Designing a minibinder against a BLUF domain-containing protein

The target is a BLUF domain-containing protein from a Gammaproteobacteria bacterium: MFYMLYISSAAKPMNYDELTALLRQCRENNRQHDITGMLLYQHETFMQMLEGEKQAVLDLFDTIKNDSRHTGIHLVHSGDIDQRNFKDWSMGFFNMDRAGEFPEYKDFITENIALKSFREDSKKAYEFMTLFTMITPESFL

The starting design is a 68-residue minibinder: GKSKKLKTMRYSFNRAVKKIKATKSPKQRREQAKIFAKFVGDPDVDVDKVNTLEDLRKVFNKRMKKLQ

The two are predicted to dock like this:
């Protein structure tokens, strides 16, 4: 099993309807290719983990790199894993701009987290995303 | 209140432990336990000493006693 973790910038601020449409597209595509993952959004920054068969994940990442809805794509981490972190989710989602409204996040995560800063700290980015495998529901918009 | 927060934390901890137990790779389980200990334990927790779910539970129980 292979995974990729990347960060990108939305081309423009995204509202609830735009995020919902994006998430629907991700879920449809990922279901068709047996890909699972998690997408975080904060202040026009995306951070996404994709899990699946290596070639399927690499092919999806090539498509993502050419998508005009975001820019500044930065591969943070990739590698082999023995088991999926997001097994039941074609694409989970967490709106970090609303993190203070989510009990598990609010109770366990006390430091200010800026997704943008993870461009410079791949280990912390990976650890933070891994935490979401353990504490979040599938979607929090 | 404080009692509701502690109940929520215990529920979330048990859910995370169940997910870590389902991970087959000893390496991956150990990594998950260390990462989770960093977030559920005391600020000074030594994650290098967290290698098992028993270690993780000790870290969490110590934190919960301080929060009571």
């Amino acid at each position: 099993m292979f995974y990729m973790l990347y960060i990108s910038s939305a081309a423009k601020p995204m509202n609830y309807d735009e995020l919902t449409a994006l998430l629907r597209q991700c879920r449809e595509n990922n279901r068709q290719h047996d890909i699972t993952g998690m997408l975080l959004y904060q202040h026009e920054t995306f951070m996404q983990m994709l899990e699946g068969e290596k070639q399927a994940v690499l092919d999806l990442f090539d498509t993502i790199k050419n998508d005009s809805r975001h820019t500044g794509i930065h591969l943070v981490h990739s590698g082999d894993i023995d088991q999926r972190n997001f097994k039941d989710w074609s694409m989970g989602f967490f709106n970090m701009d609303r993190a203070g409204e989510f009990p598990e996040y609010k109770d366990f995560i006390t430091e200010n987290i800026a997704l943008k800063s993870f461009r410079e700290d791949s280990k912390k980015a990976y650890e933070f995303m891994t935490l979401f495998t353990m504490i979040t529901p599938e979607s929090f918009l | 209140g404080k009692s509701k927060k502690l109940k929520t934390m215990r529920y979330s901890f048990n859910r995370a432990v169940k997910k870590i137990k389902a991970t087959k790779s000893p390496k991956q389980r150990r990594e998950q336990a260390k990462i989770f200990a960093k977030f559920v334990g005391d600020p000074d927790v030594d994650v290098d000493k967290v290698n098992t779910l028993e270690d993780l539970r000790k870290v969490f129980n110590k934190r919960m006693k301080k929060l009571q």

All structures and binding outcomes here are computer predictions, not measurements.

What does S12->F do in the binder's first helix, where the serine rests against the target's F108? The modelled interface improves, and this variant becomes the parent, the design on which further substitutions are made. The phenylalanine keeps F108 and also reaches the target's E104, Y105 and I135, probably filling a largely hydrophobic patch that serine is too small to cover. The target's M134 also gains a backbone hydrogen bond with binder A16 and a contact with binder I35.

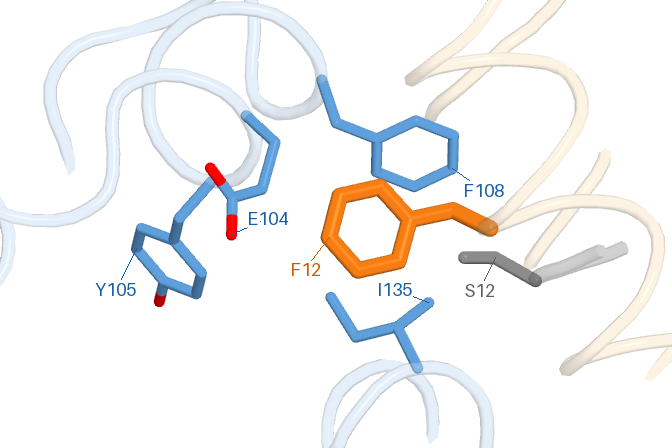
S12->F, with the old side chain in gray, the new one in orange, and target residues E104, Y105, F108 and I135 in blue. Here and below, any dashes link polar atoms that lie close in one sampled model; the text follows the consensus of the predictions, so the two can differ.

How about K4->R, near the start of the first helix, where the lysine has no lasting contact with the target? Predicted binding is essentially unchanged, so the parent stays. The arginine forms a salt bridge with the target's D107, but an ion pair at the rim may be worth little when water can solvate both charges.

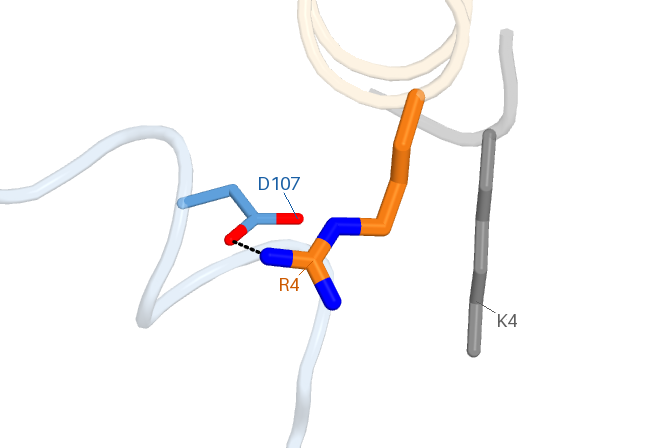
K4->R beside target residue D107.

What happens with F39->Y in the second helix, where the ring lies against the target's E127 and L131? The modelled interface holds level, and the substitution is not kept. Tyrosine retains L131 but not E127, and binder A16 loses its backbone hydrogen bond. The ring seems to be the useful part, since the added hydroxyl finds no steady partner.

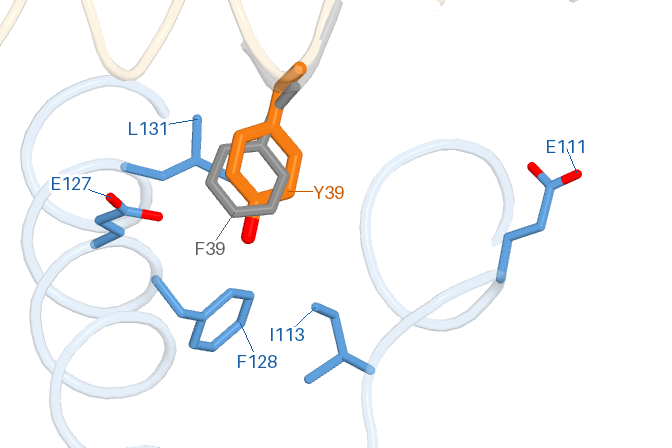
F39->Y among target residues E111, I113, E127, F128 and L131.

What if M9->R in the first helix is combined with I35->L and K38->R in the second? In the parent, M9 touches the target's F108, I35 sits among its E127, T130, L131 and M134, and K38 pairs with its E127 while lying near its like-charged K123. This variant is expected to reduce affinity greatly and is discarded. R38 keeps the salt bridge, but R9 has no stable contact, L35 lets go of L131 and M134, and binder E31 no longer lies against target Y126. Lost hydrophobic packing is a plausible cause, though no single substitution can be blamed.

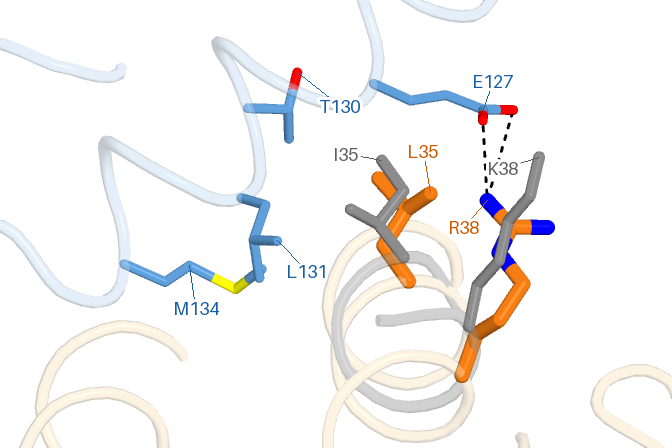
I35->L and K38->R with target residues E127, T130, L131 and M134.

How does the binder respond to K19->T, K27->E and E31->K together? K19, in the first helix, hydrogen-bonds to the backbone of target N85 and lies along T133 and M134. In the second helix, K27 grazes target D82, and E31 leans on and hydrogen-bonds to target Y126. The modelled interface deteriorates, so the parent stands. T19 bonds to the M134 backbone instead, E27 and K31 find no steady partners, and the binder's loop residues K24 and S25 lose their hold on target Q83 and D82. These polar losses probably outweigh a new hydrogen bond between binder G41 and target T110.

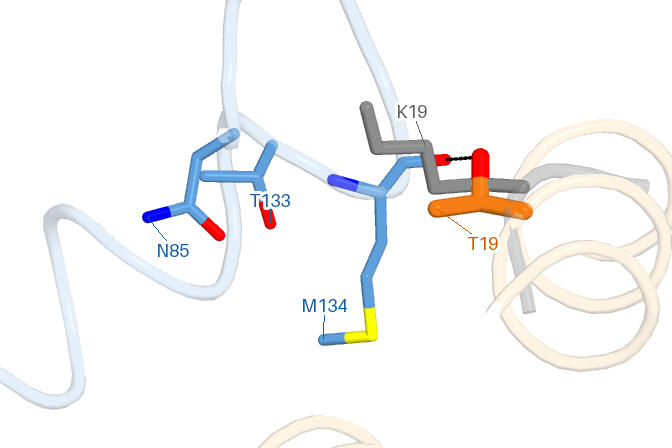
K19->T with target residues N85, T133 and M134.

What comes of K19->M, K24->Y and K27->P, in and around the loop between the first two helices? Here K19 holds the backbone of target N85, the K24 backbone bonds to target Q83, and K27 only brushes target D82. The modelled interface deteriorates sharply, and the variant is dropped. The binder can no longer be placed reliably, so there are no new contacts to interpret. Methionine cannot make lysine's side-chain hydrogen bond, and proline may alter the start of the second helix, but both explanations are conjecture.

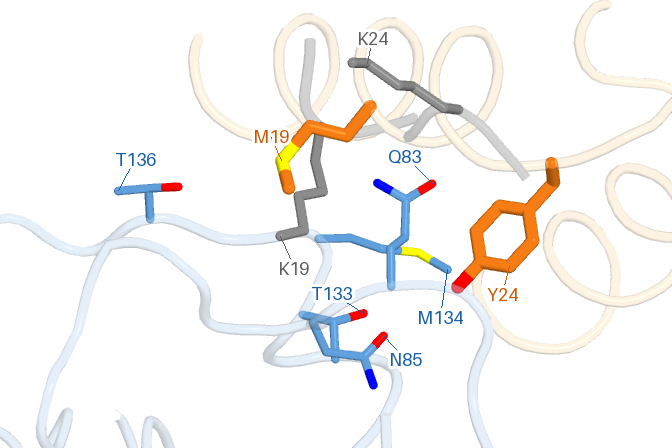
K19->M and K24->Y with target residues Q83, N85, T133, M134 and T136.

Does V40->I matter, late in the second helix, where the valine touches the target's F108? Expected affinity stays about where it was, and valine remains. Despite its extra carbon, isoleucine makes no consistent target contact, while binder F39 picks up target I135 and binder A16 loses its backbone hydrogen bond. Position 40 therefore looks peripheral.

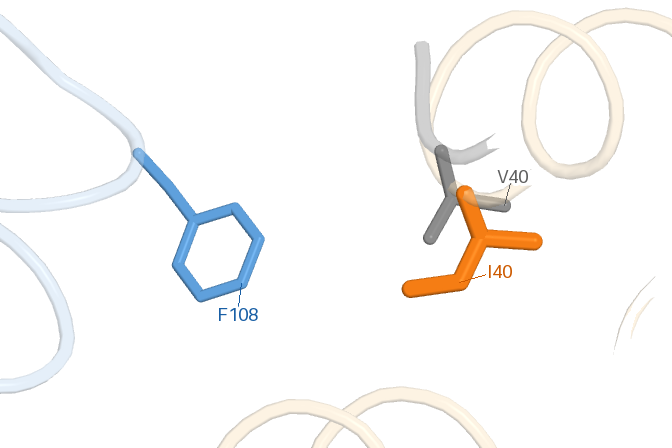
V40->I near target residue F108.

What is the effect of M9->L, T23->N and F36->Q? M9 contacts target F108, T23 in the loop skims target Q83, and F36 in the second helix presses against the target's F108, L131 and M134. The combination is expected to reduce affinity severely and is not carried forward. No dependable binding arrangement emerges. Putting a polar amide in place of an aromatic ring that faces hydrophobic side chains is the likeliest problem, but F36->Q is not tested alone.

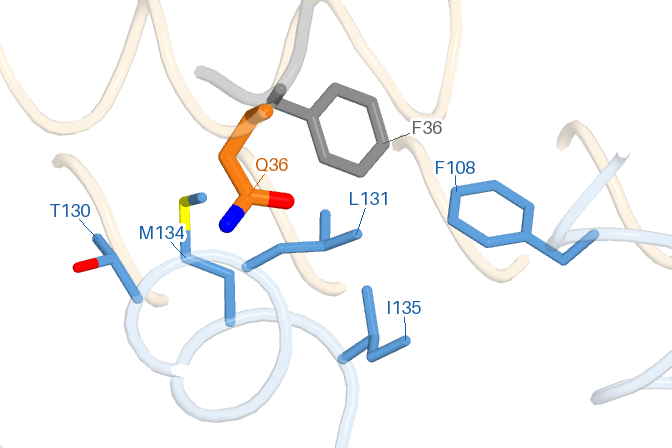
F36->Q, with the variant overlaid on the parent's pose, among target residues F108, T130, L131, M134 and I135.

What about I35->V, at the second-helix position that meets the target's E127, T130, L131 and M134? The modelled interface is neither better nor worse, and the parent keeps isoleucine. Valine reaches all the same residues, although the backbone hydrogen bond of binder A16 is lost. Like isoleucine, it branches close to the backbone, which may explain why it preserves contacts that the leucine-containing variant loses.

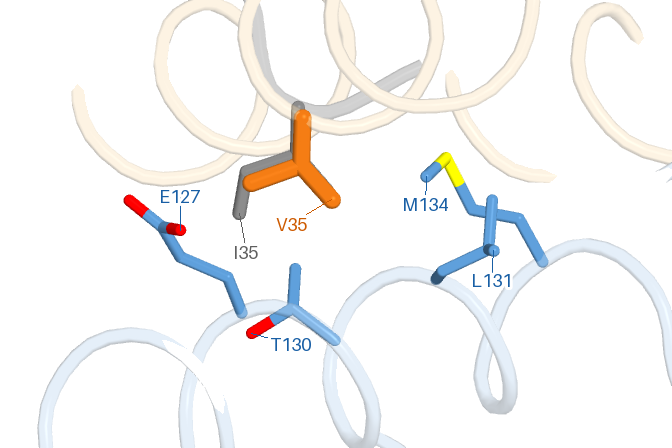
I35->V with target residues E127, T130, L131 and M134.

How does F12->D fare, replacing the first-helix ring that covers the target's E104, Y105, F108 and I135? It is expected to reduce affinity, so phenylalanine stays. Aspartate touches only I135, which binder R15 now contacts as well. A short, charged side chain probably leaves the hydrophobic patch uncovered and may be repelled by E104. Both serine and aspartate thus fall short of the large nonpolar ring here.

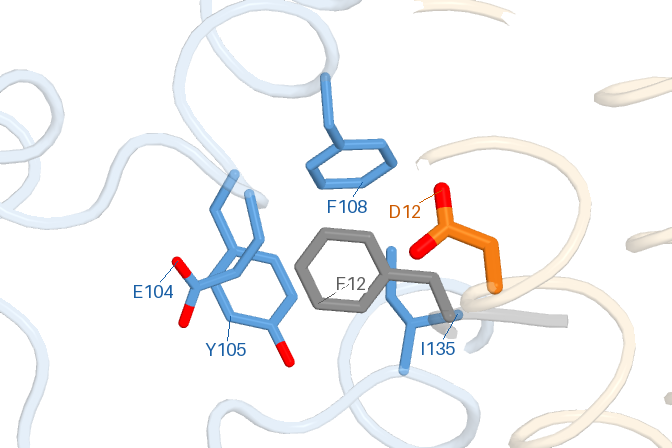
F12->D with target residues E104, Y105, F108 and I135.

What does K19->I do by itself, given that the lysine bonds to the target's N85 backbone and runs alongside T133 and M134? The modelled interface deteriorates greatly, and lysine is retained. Isoleucine still touches T133 and M134 but cannot make the hydrogen bond. Binder I20 and Q32 lose contact with M134, and A16 loses its backbone bond to it, although R15 gains bonds to the T133 and M134 backbones. Lysine probably suits this spot because its slender chain packs while its tip reaches a backbone carbonyl, whereas a branched residue may unsettle the fit around M134.

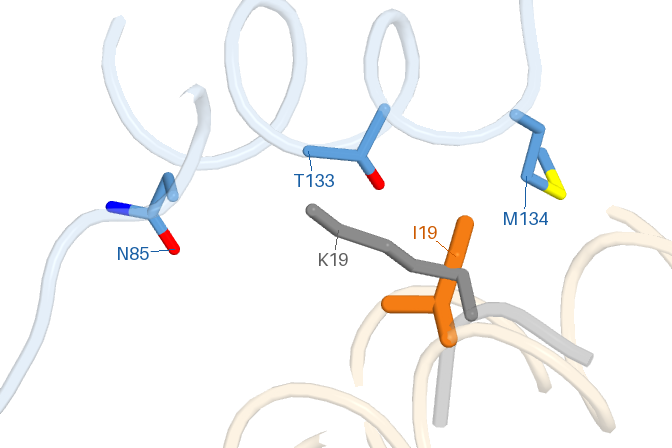
K19->I with target residues N85, T133 and M134.

Does A22->M make a difference at the end of the first helix, where alanine just grazes the target's Q83? Predicted binding hardly moves, and the parent is unchanged. M22 hydrogen-bonds to Q83 through its backbone, which requires no particular side chain, and binder R15 gains contact with target I135. The longer side chain itself appears to have nothing to grip.

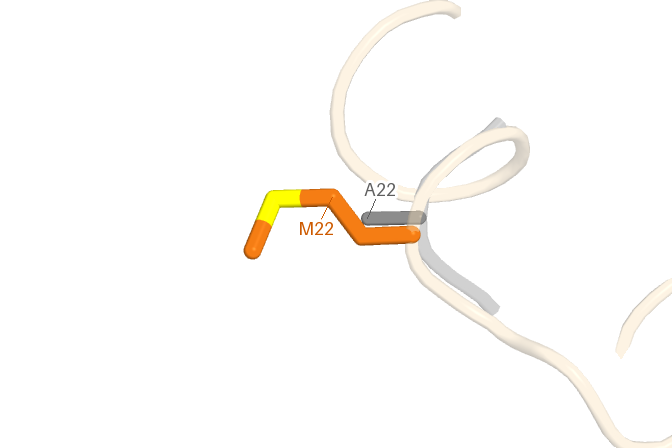
A22->M, with no target residue close enough to be drawn.

What happens when K4->R and K21->E in the first helix join D55->E in the third? None of the original residues has a stable contact with the target. The modelled interface improves, and this variant becomes the new parent. R4 only brushes target D107, E21 and E55 have no steady partners on the target, and binder K5 gains a salt bridge with target E111. These contacts do not clearly explain the gain. Since K4->R alone makes no appreciable difference, the other substitutions or the combination presumably act indirectly, perhaps through charge balance or helix stability.

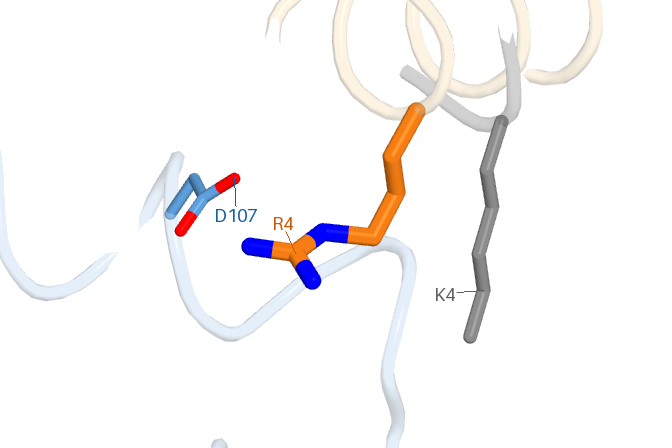
K4->R in this combined variant, beside target residue D107.

How do K19->M, T23->I and Q28->M play out on this parent? K19 bonds to the target's N85 backbone, T23 lightly touches target Q83, and Q28, early in the second helix, hydrogen-bonds to the backbones of target D82 and Q83. Together they are expected to reduce affinity by a wide margin, and they are set aside. M19 still packs against T133 and M134, M28 against D82 and Q83, and I23 remains marginal, but the hydrogen bonds are gone. The binder shifts, gaining second-helix contacts with target F108 and F128 while losing first-helix contacts with E104, Y105 and E111. The polar side chains may be what holds it in register.

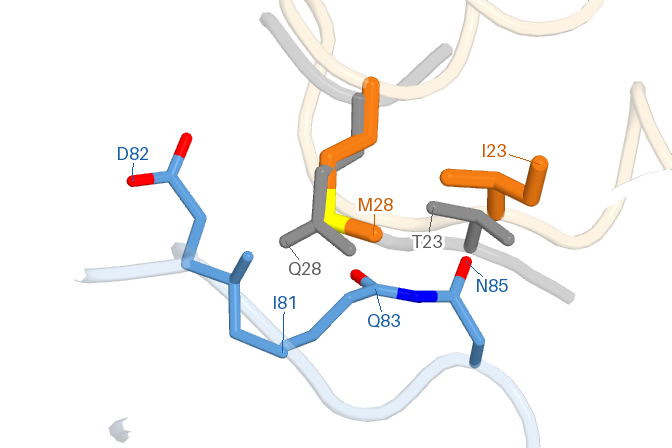
Q28->M and T23->I with target residues I81, D82, Q83 and N85.

What about Q32->K in the second helix, where the glutamine rests on the target's M134? The modelled interface comes out about even, so glutamine stays. The new lysine keeps the M134 contact and hydrogen-bonds to target N85, while binder K19 loses its own bond to that residue. This looks like one interaction traded for another.

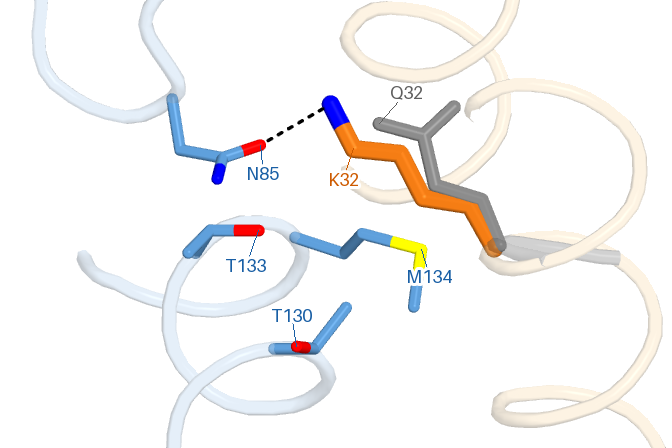
Q32->K with target residues N85, T130, T133 and M134.

What follows from A16->V in the first helix, where alanine sits against the target's M134 and shares a backbone hydrogen bond with it? The modelled interface deteriorates, and alanine is kept. Valine still touches M134, but the hydrogen bond disappears and binder I20 and F36 lose their M134 contacts. A new backbone bond from binder S25 to target Q83 does not make up the difference. The extra bulk probably wedges apart a closely fitted spot.

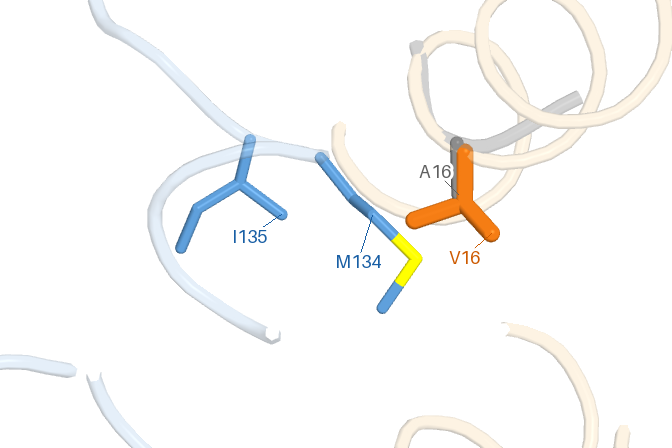
A16->V with target residues M134 and I135.

The best design overall carries S12->F, K4->R, K21->E and D55->E, which together are expected to enhance affinity greatly over the start, with a confidently modelled interface. Its sequence is: GKSRKLKTMRYFFNRAVKKIEATKSPKQRREQAKIFAKFVGDPDVDVDKVNTLEELRKVFNKRMKKLQ

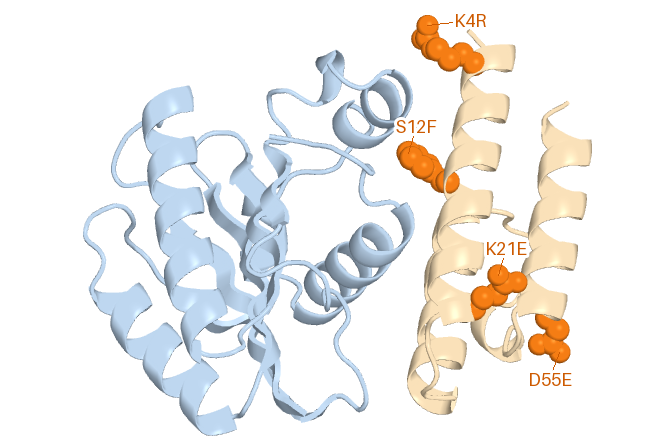
The whole final complex, with the target in pale blue, the binder in pale orange, and side chains that differ from the start as orange spheres.

The predictions favor a binder that covers the target's hydrophobic surface around F108, L131, M134 and I135. On the binder, that means a large nonpolar ring at position 12, a small residue at 16 to fit closely against M134, isoleucine or valine at 35, and an aromatic ring at 39. F36 also seems worth keeping, though it is changed only alongside other residues.

Around that core, the predictions favor polar anchors. Binder K19 reaches the target's N85 backbone, S25 and Q28 hold the target's loop at D82 and Q83, and E31 meets target Y126, with K19 the best supported because it is tested alone. Extra bulk at binder positions 22 and 40, or a lone salt bridge from position 4, brings no predicted gain. The changes to avoid are polar or charged residues facing the hydrophobic surface, a larger side chain at 16, and hydrophobic replacements for the side chains that hydrogen-bond to the target's backbone.